# Side-chain changes in a minibinder against HypA

The binder covers two adjoining surfaces of the hydrogenase maturation factor HypA: the exposed edge of its C-terminal strand and one face of its N-terminal helix. A strand and loop of the 94-residue minibinder pair with that edge, while its first helix lies against the target helix. All structures and outcomes described here are computed, and none is a measurement.

Target sequence: MHELGILMEIVKTVEKFAVENQVDKIETLVLQIGEISSVIPEYMKKVYPAAVEDTMLENAELEIEILPANGLCLDCGKEFHATVCGGICPDCGSRNMKLVSGRDFFIKEIVCT

Starting binder: GVIIDEKGRLRFILNEKFEPNELNVLVYEVIYYARRAIKLARRGEKVSETIKEIIESYEELVSYMIENGIELSEDAKEDIAEVLEKALEVILNQ

The predicted pose of the binder on its target:
């Protein structure tokens, strides 16, 4: 359970970016969190105020977008929502698939005024 | 890239994959709880739960270092030592 430390590292990354780009005020931080990543969005929202206290993001809103865990069937080429389908291609029944999204975490964008 | 949205706000589109550095994450949490203990002690507020958090986070940091055969940078060692020494000073002096 390290969402606090993860957010603190994100804050340092965002602050460095803001200084390099001469940003005065950050209004919103937008994150994309993979559905099957190890990060829990609800807990991240809970600890966000603590992580941004006394930083450039103290008054910035946090927006989180959830990225679906989509799979690609390697036998028939169907792209499907892997978690809903249990890792089984809905078209051909194959378990021969690879994930194409849903594991990763992105700093998507920063909205500034 | 950067765009200007409908409200005239600057939107910096980073789309940067973020891979947390686990050692840094653990260091940041130790420092956070140590600083929180200092704030509580200066207000005369109860620090016992926050001291537990310092100990637990420090133990996790040390366990991670041992499991992976790594050591903190000199800067991280100094930051942790400085904030832990300050926390102890403030707590003991009430």
């Amino acid at each position: 359970m390290h969402e606090l430390g993860i957010l603190m590292e994100i804050v340092k990354t965002v602050e460095k970016f803001a200084v390099e780009n001469q940003v005065d005020k950050i209004e919103t931080l937008v994150l994309q969190i993979g559905e099957i990543s190890s990060v829990i969005p609800e807990y991240m929202k809970k600890v966000y105020p603590a992580a941004v206290e006394d930083t450039m993001l103290e008054n910035a809103e946090l927006e989180i977008e959830i990225l679906p865990a989509n799979g690609l069937c390697l036998d028939c080429g169907k792209e499907f929502h892997a978690t809903v389908c249990g890792g089984i291609c809905p078209d051909c029944g194959s378990r021969n698939m690879k994930l194409v999204s849903g594991r990763d975490f992105f700093i998507k964008e920063i909205v500034c005024t | 890239g950067v765009i200007i949205d409908e409200k005239g706000r600057l939107r910096f589109i980073l789309n940067e994959k973020f891979e947390p550095n686990e050692l840094n994450v653990l260091v940041y949490e130790v420092i956070y709880y140590a600083r929180r203990a200092i704030k509580l002690a200066r207000r005369g507020e109860k620090v016992s739960e926050t001291i537990k958090e310092i100990i637990e986070s420090y133990e996790e940091l040390v366990s991670y270092m041992i499991e992976n055969g790594i050591e903190l940078s000199e800067d991280a060692k100094e930051d942790i030592a400085e904030v832990l020494e300050k926390a102890l000073e403030v707590i003991l002096n009430q």

Each variant is made from the best design so far, called the parent sequence. Residues belong to the binder unless assigned to the target.

## The strand and adjoining loop

The predicted binding call for p.Leu10Phe/p.Phe18Ser/p.Tyr28Gln is a loss. Ser18 keeps the backbone hydrogen bond to target Phe105 but gives up the ring's contacts with target Glu9, Ile10 and Ile107. Gln28 retains only target Met8, losing Glu9 and Lys12. Reduced burial at either site may be responsible.

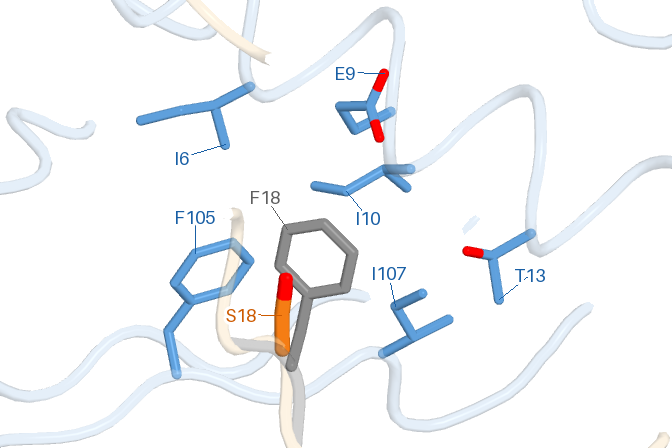
The p.Phe18Ser change (old side chain gray, new orange) is shown with target Glu9, Ile10, Phe105 and Ile107 (blue). These views use one predicted model apiece and draw its polar contacts as dashes; some don't hold up in repeat predictions, and the text doesn't count them.

When p.Phe12Tyr/p.Glu16Leu/p.Tyr33Glu is introduced, predicted binding declines sharply. Tyr12 and Leu16 add packing against target Ile110 and Ile107, respectively. However, position 33 loses its slight contact with target Leu4, Leu14 leaves target Ile110, and Leu26 leaves target His2. These small shifts do not clearly explain so large a decline.

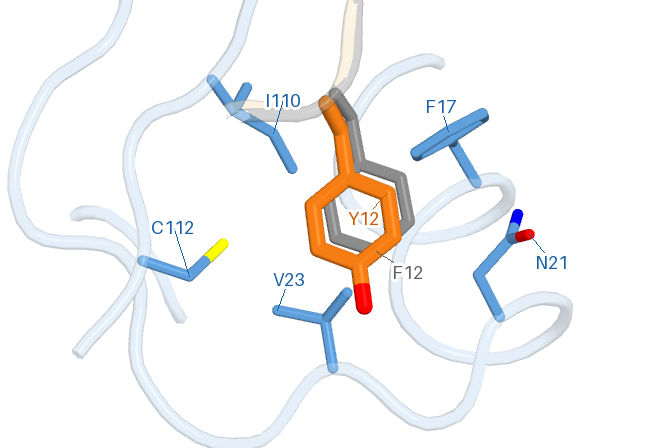
The p.Phe12Tyr change is shown among target Phe17, Asn21, Val23, Ile110 and Cys112.

Versus the parent sequence, p.Leu14Tyr/p.Lys17Arg/p.Glu29Leu is predicted to be the weaker binder. Arg17 preserves the salt bridge to target Asp104, and Tyr14 still meets target Phe17 and Ile110. Leu29 cannot reproduce the hydrogen bonds from Glu29 to target His2 and the Gly5 backbone, a plausible cost.

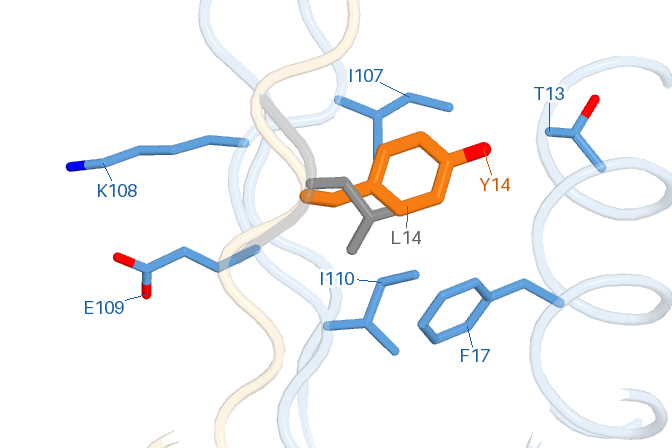
The p.Leu14Tyr change appears beside target Phe17, Ile107 and Ile110.

## The target's N-terminal helix and the binder loop

The p.Glu16Gly/p.Glu22Gln/p.Val25Met variant is expected to bind far less tightly than the parent sequence. Met25 keeps target Gly5 and Ile6 but loses valine's contact with target His2. Gly16 retains the backbone bond to target Ile107, although glycine may loosen the loop.

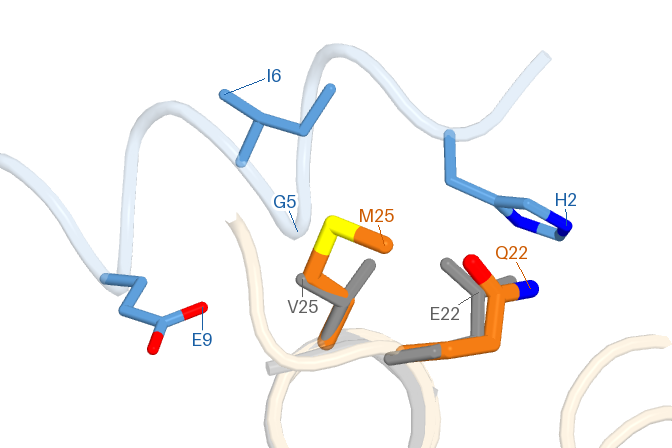
The p.Val25Met/p.Glu22Gln changes are drawn with target His2, Gly5, Ile6 and Glu9.

The p.Asn15Gln/p.Glu16Phe/p.Glu29His combination is a large predicted loss. The backbone bonds at positions 15 and 16 persist, but His29 lacks the hydrogen bond to target His2, which also loses Val25 and Leu26 as neighbours. This suggests a poorer hold on the target's N-terminus.

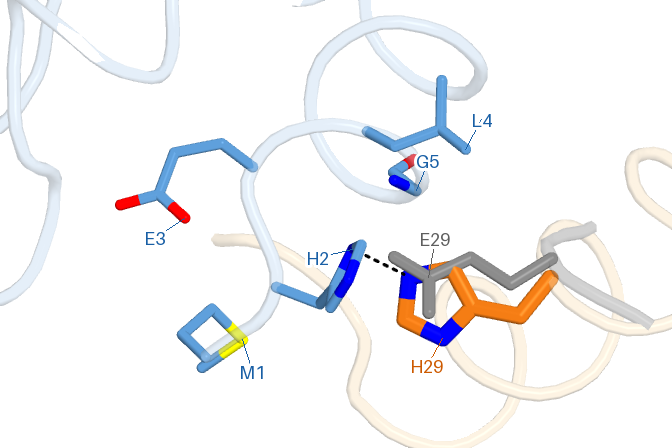
The p.Glu29His change is shown near target His2, Leu4 and Gly5.

The computed binding call for p.Leu10Ile/p.Phe18Tyr/p.Glu56Thr is a gain. Tyr18 keeps an aromatic ring against target Glu9, Ile10 and Phe105, exchanges target Ile107 for Ile6, and adds a hydrogen bond to target Glu9. A hydroxyl suits this partly polar pocket and is the likeliest contributor, though it is not tested alone. Ile10 makes the same backbone bond as leucine, and position 56 has no stable target contact. This variant becomes the parent sequence.

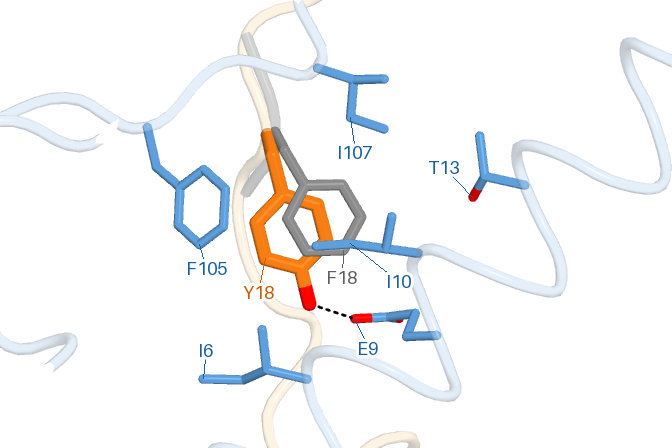
The p.Phe18Tyr change is shown among target Ile6, Glu9, Ile10 and Phe105.

## The helix face and strand edge

When p.Ile10Val/p.Tyr28Val/p.Lys39Arg is introduced, predicted binding falls steeply. The complex cannot be modelled reliably, so the new contacts are unknown. In the parent sequence, Tyr28 spans target Met8, Glu9 and Lys12, a reach that valine probably lacks, and Lys39 pairs with target Glu53 and Asp54.

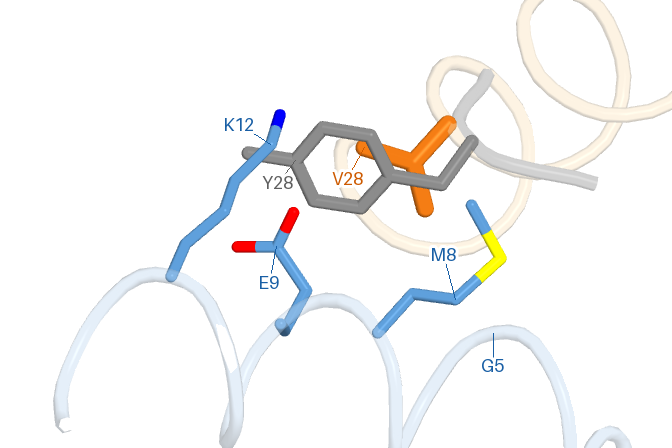
The p.Tyr28Val change is drawn with target Met8, Glu9 and Lys12.

Versus the parent sequence, p.Phe12Tyr/p.Lys17Asp/p.Glu22Ile is predicted to bind about equally well, and it is not carried forward. Asp17 loses the salt bridge to target Asp104, while Tyr12 adds contact with target Ile110 and Glu60 gains a hydrogen bond to target His2. These effects may cancel. Tyr12 is tolerated here, so it is unlikely to explain the earlier decline alone.

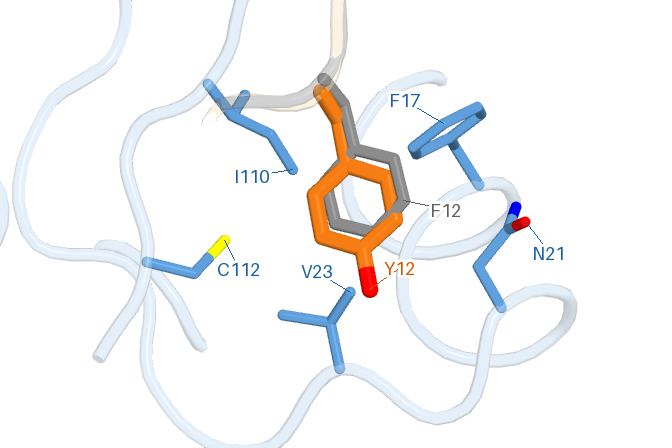
The p.Phe12Tyr change appears with target Phe17, Val23 and Ile110.

The p.Lys17His/p.Tyr28Trp/p.Glu60His variant is expected to bind much less tightly. Trp28 touches the same residues as tyrosine, but hydrogen bonds from Asn21 to target Glu9 and from Glu29 to target His2 disappear, perhaps because the larger ring displaces the helix. His17 also trades the salt bridge to target Asp104 for a hydrogen bond.

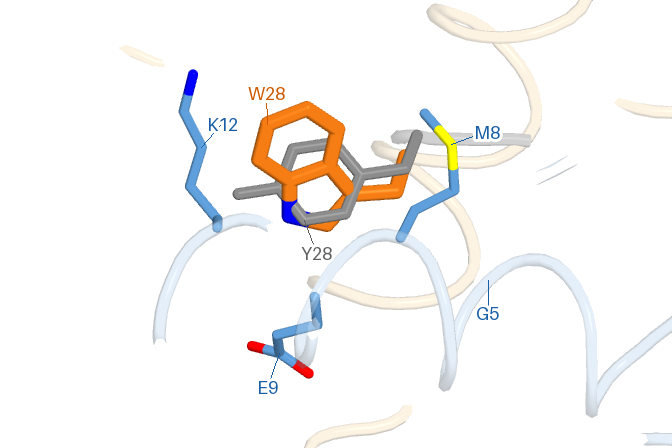
The p.Tyr28Trp change is shown beside target Met8, Glu9 and Lys12.

The p.Ile10Gln/p.Tyr28Arg/p.Glu29Asp combination is a large computed loss. No dependable binding arrangement emerges. Arg28 could bring positive charge near target Lys12, and Asp29 shortens the side chain facing target His2, but both explanations are conjecture.

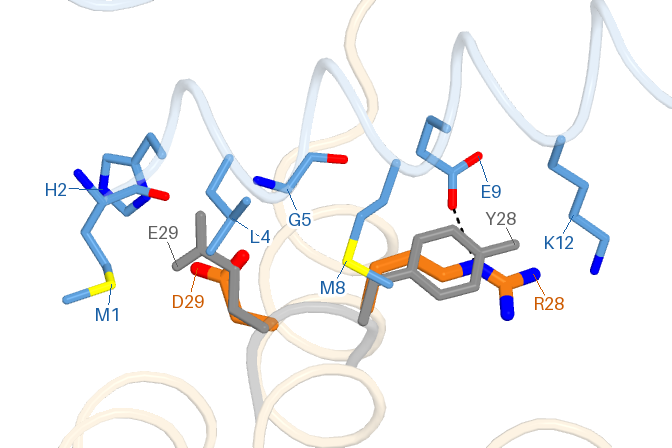
The p.Tyr28Arg/p.Glu29Asp changes are drawn with target His2, Gly5, Met8 and Lys12.

The predicted call for p.Ile10Met/p.Tyr18Ser/p.Glu60Gln is a large loss of binding. Ser18 holds only target Phe105, losing the packing against target Ile6, Glu9 and Ile10 along with the hydroxyl's hydrogen bond. Contacts at positions 10 and 60 are unchanged, which points to the vacated pocket.

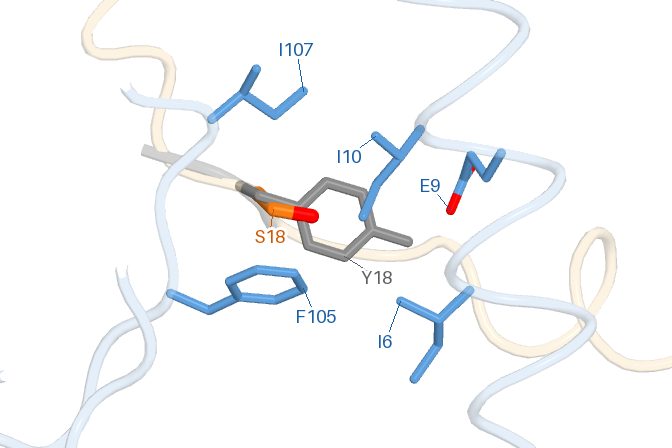
The p.Tyr18Ser change is shown among target Ile6, Glu9, Ile10 and Phe105.

When p.Ile10Tyr/p.Asn21Arg/p.Asn24Tyr is introduced, modelled binding declines greatly. The binder's placement is too uncertain to assign contacts. In the parent sequence, both asparagines hydrogen-bond to target Glu9, Asn21 through its backbone, and bulky replacements may crowd this junction.

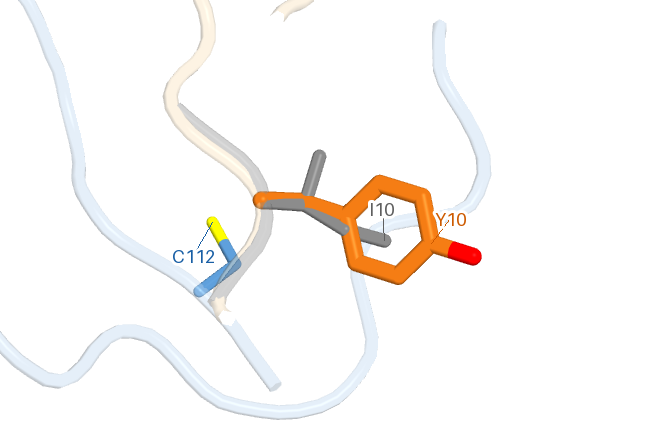
The p.Ile10Tyr change appears beside target Cys112.

Versus the parent sequence, p.Ile10Leu/p.Glu16Leu/p.Glu29Tyr is predicted to be much the weaker binder. Again there is no reliable model of the complex. A large ring may fit poorly where the Glu29 carboxylate meets target His2 and the Gly5 backbone.

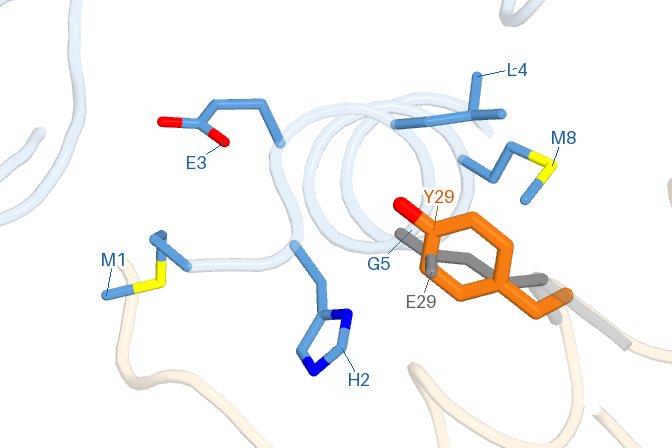
The p.Glu29Tyr change is drawn with target His2, Leu4 and Gly5.

The p.Glu16Ser/p.Glu22Met/p.Tyr28Phe variant is expected to bind more tightly, and it becomes the parent sequence. Met22 rests against target His2, which Glu22 only grazed. Phe28 keeps tyrosine's partners, and Ser16 keeps the backbone bond to target Ile107. The added packing or the reduced negative charge may help, but no single change is isolated.

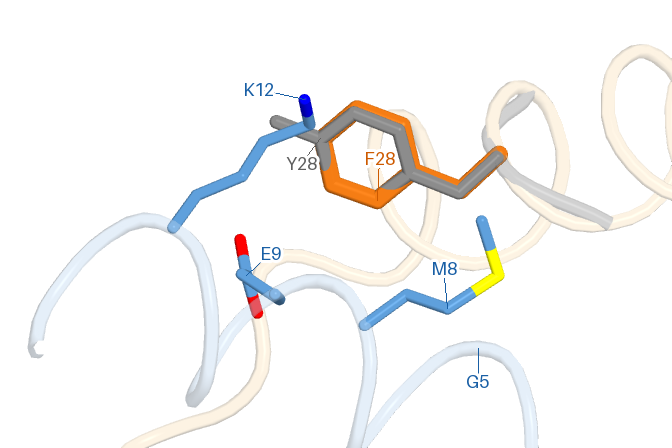
The p.Tyr28Phe change is shown with target Met8, Glu9 and Lys12.

The p.Ile10Tyr/p.Glu19Ala/p.Phe28Tyr combination is a predicted loss for binding. Positions 10 and 28 keep their contacts, whereas Ala19 gives up a marginal contact with target Glu9. Nearby, Pro20 leaves target Ile6 and Asn21 loses its bond to target Glu9, so a shifted loop may matter as much as the restored hydroxyl.

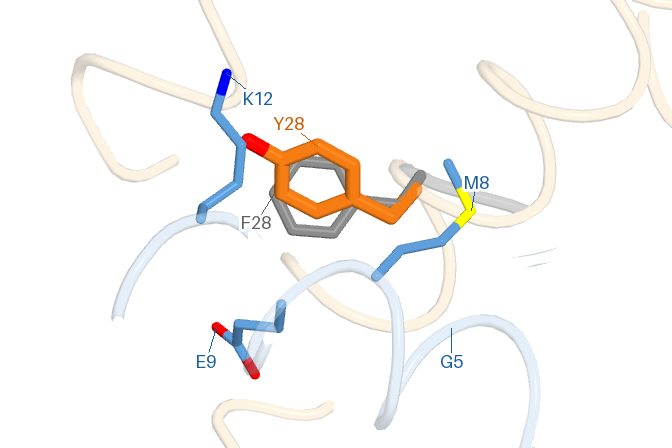
The p.Phe28Tyr change appears beside target Met8, Glu9 and Lys12.

The computed binding call for p.Arg9Tyr/p.Tyr18Ala/p.Glu29Asp is a large loss. Tyr9 replaces the salt bridge to target Glu27 with packing, and Ala18 reaches only target Phe105. Asp29 keeps the hydrogen bonds to target His2 and Gly5 but no longer lies against them. Each change may contribute.

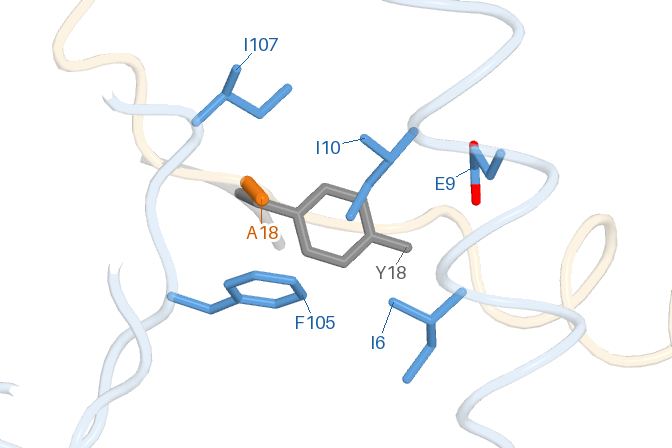
The p.Tyr18Ala change is shown among target Ile6, Glu9, Ile10 and Phe105.

## The whole interface

The best design carries p.Leu10Ile/p.Glu16Ser/p.Phe18Tyr/p.Glu22Met/p.Tyr28Phe/p.Glu56Thr. Its interface is modelled with confidence, and it is predicted to bind far better than the starting binder.

Final binder: GVIIDEKGRIRFILNSKYEPNMLNVLVFEVIYYARRAIKLARRGEKVSETIKEIITSYEELVSYMIENGIELSEDAKEDIAEVLEKALEVILNQ

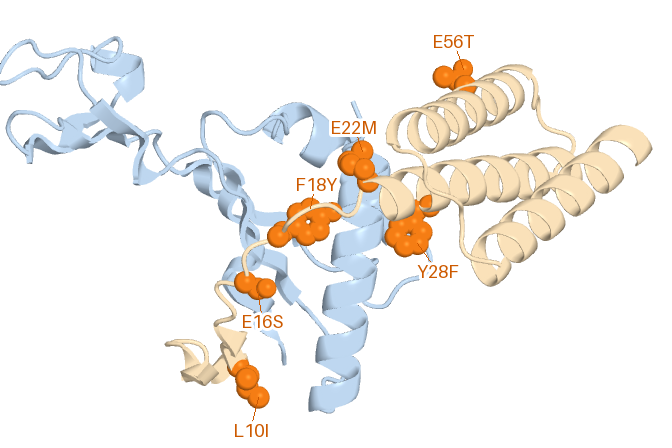
The final complex shows the target in pale blue and the binder in pale orange, with side chains that differ from the start as orange spheres.

The predictions favor a binder that pairs its backbone with the target strand from Phe105 to Cys112. Hydrophobic Phe12 and Leu14 support this pairing, while Arg9, Arg11, Lys17 and Lys39 meet acidic target residues, although the Lys17 salt bridge appears dispensable in one combination.

Three positions appear to carry the contact with the target helix. Position 18 favors an aromatic ring, preferably a tyrosine that can bond to target Glu9. Position 28 favors phenylalanine or tyrosine across target Met8, Glu9 and Lys12. Position 29 favors glutamate, which both hydrogen-bonds to and packs against target His2 and Gly5, with nonpolar Met22, Val25 and Leu26 also surrounding that histidine.

The predictions disfavor small residues at 18, glutamine, valine, arginine or tryptophan at 28, and every replacement tried at 29. Bulky residues at 21 and 24 also warrant caution. Because every variant combines several changes, these preferences remain inferences.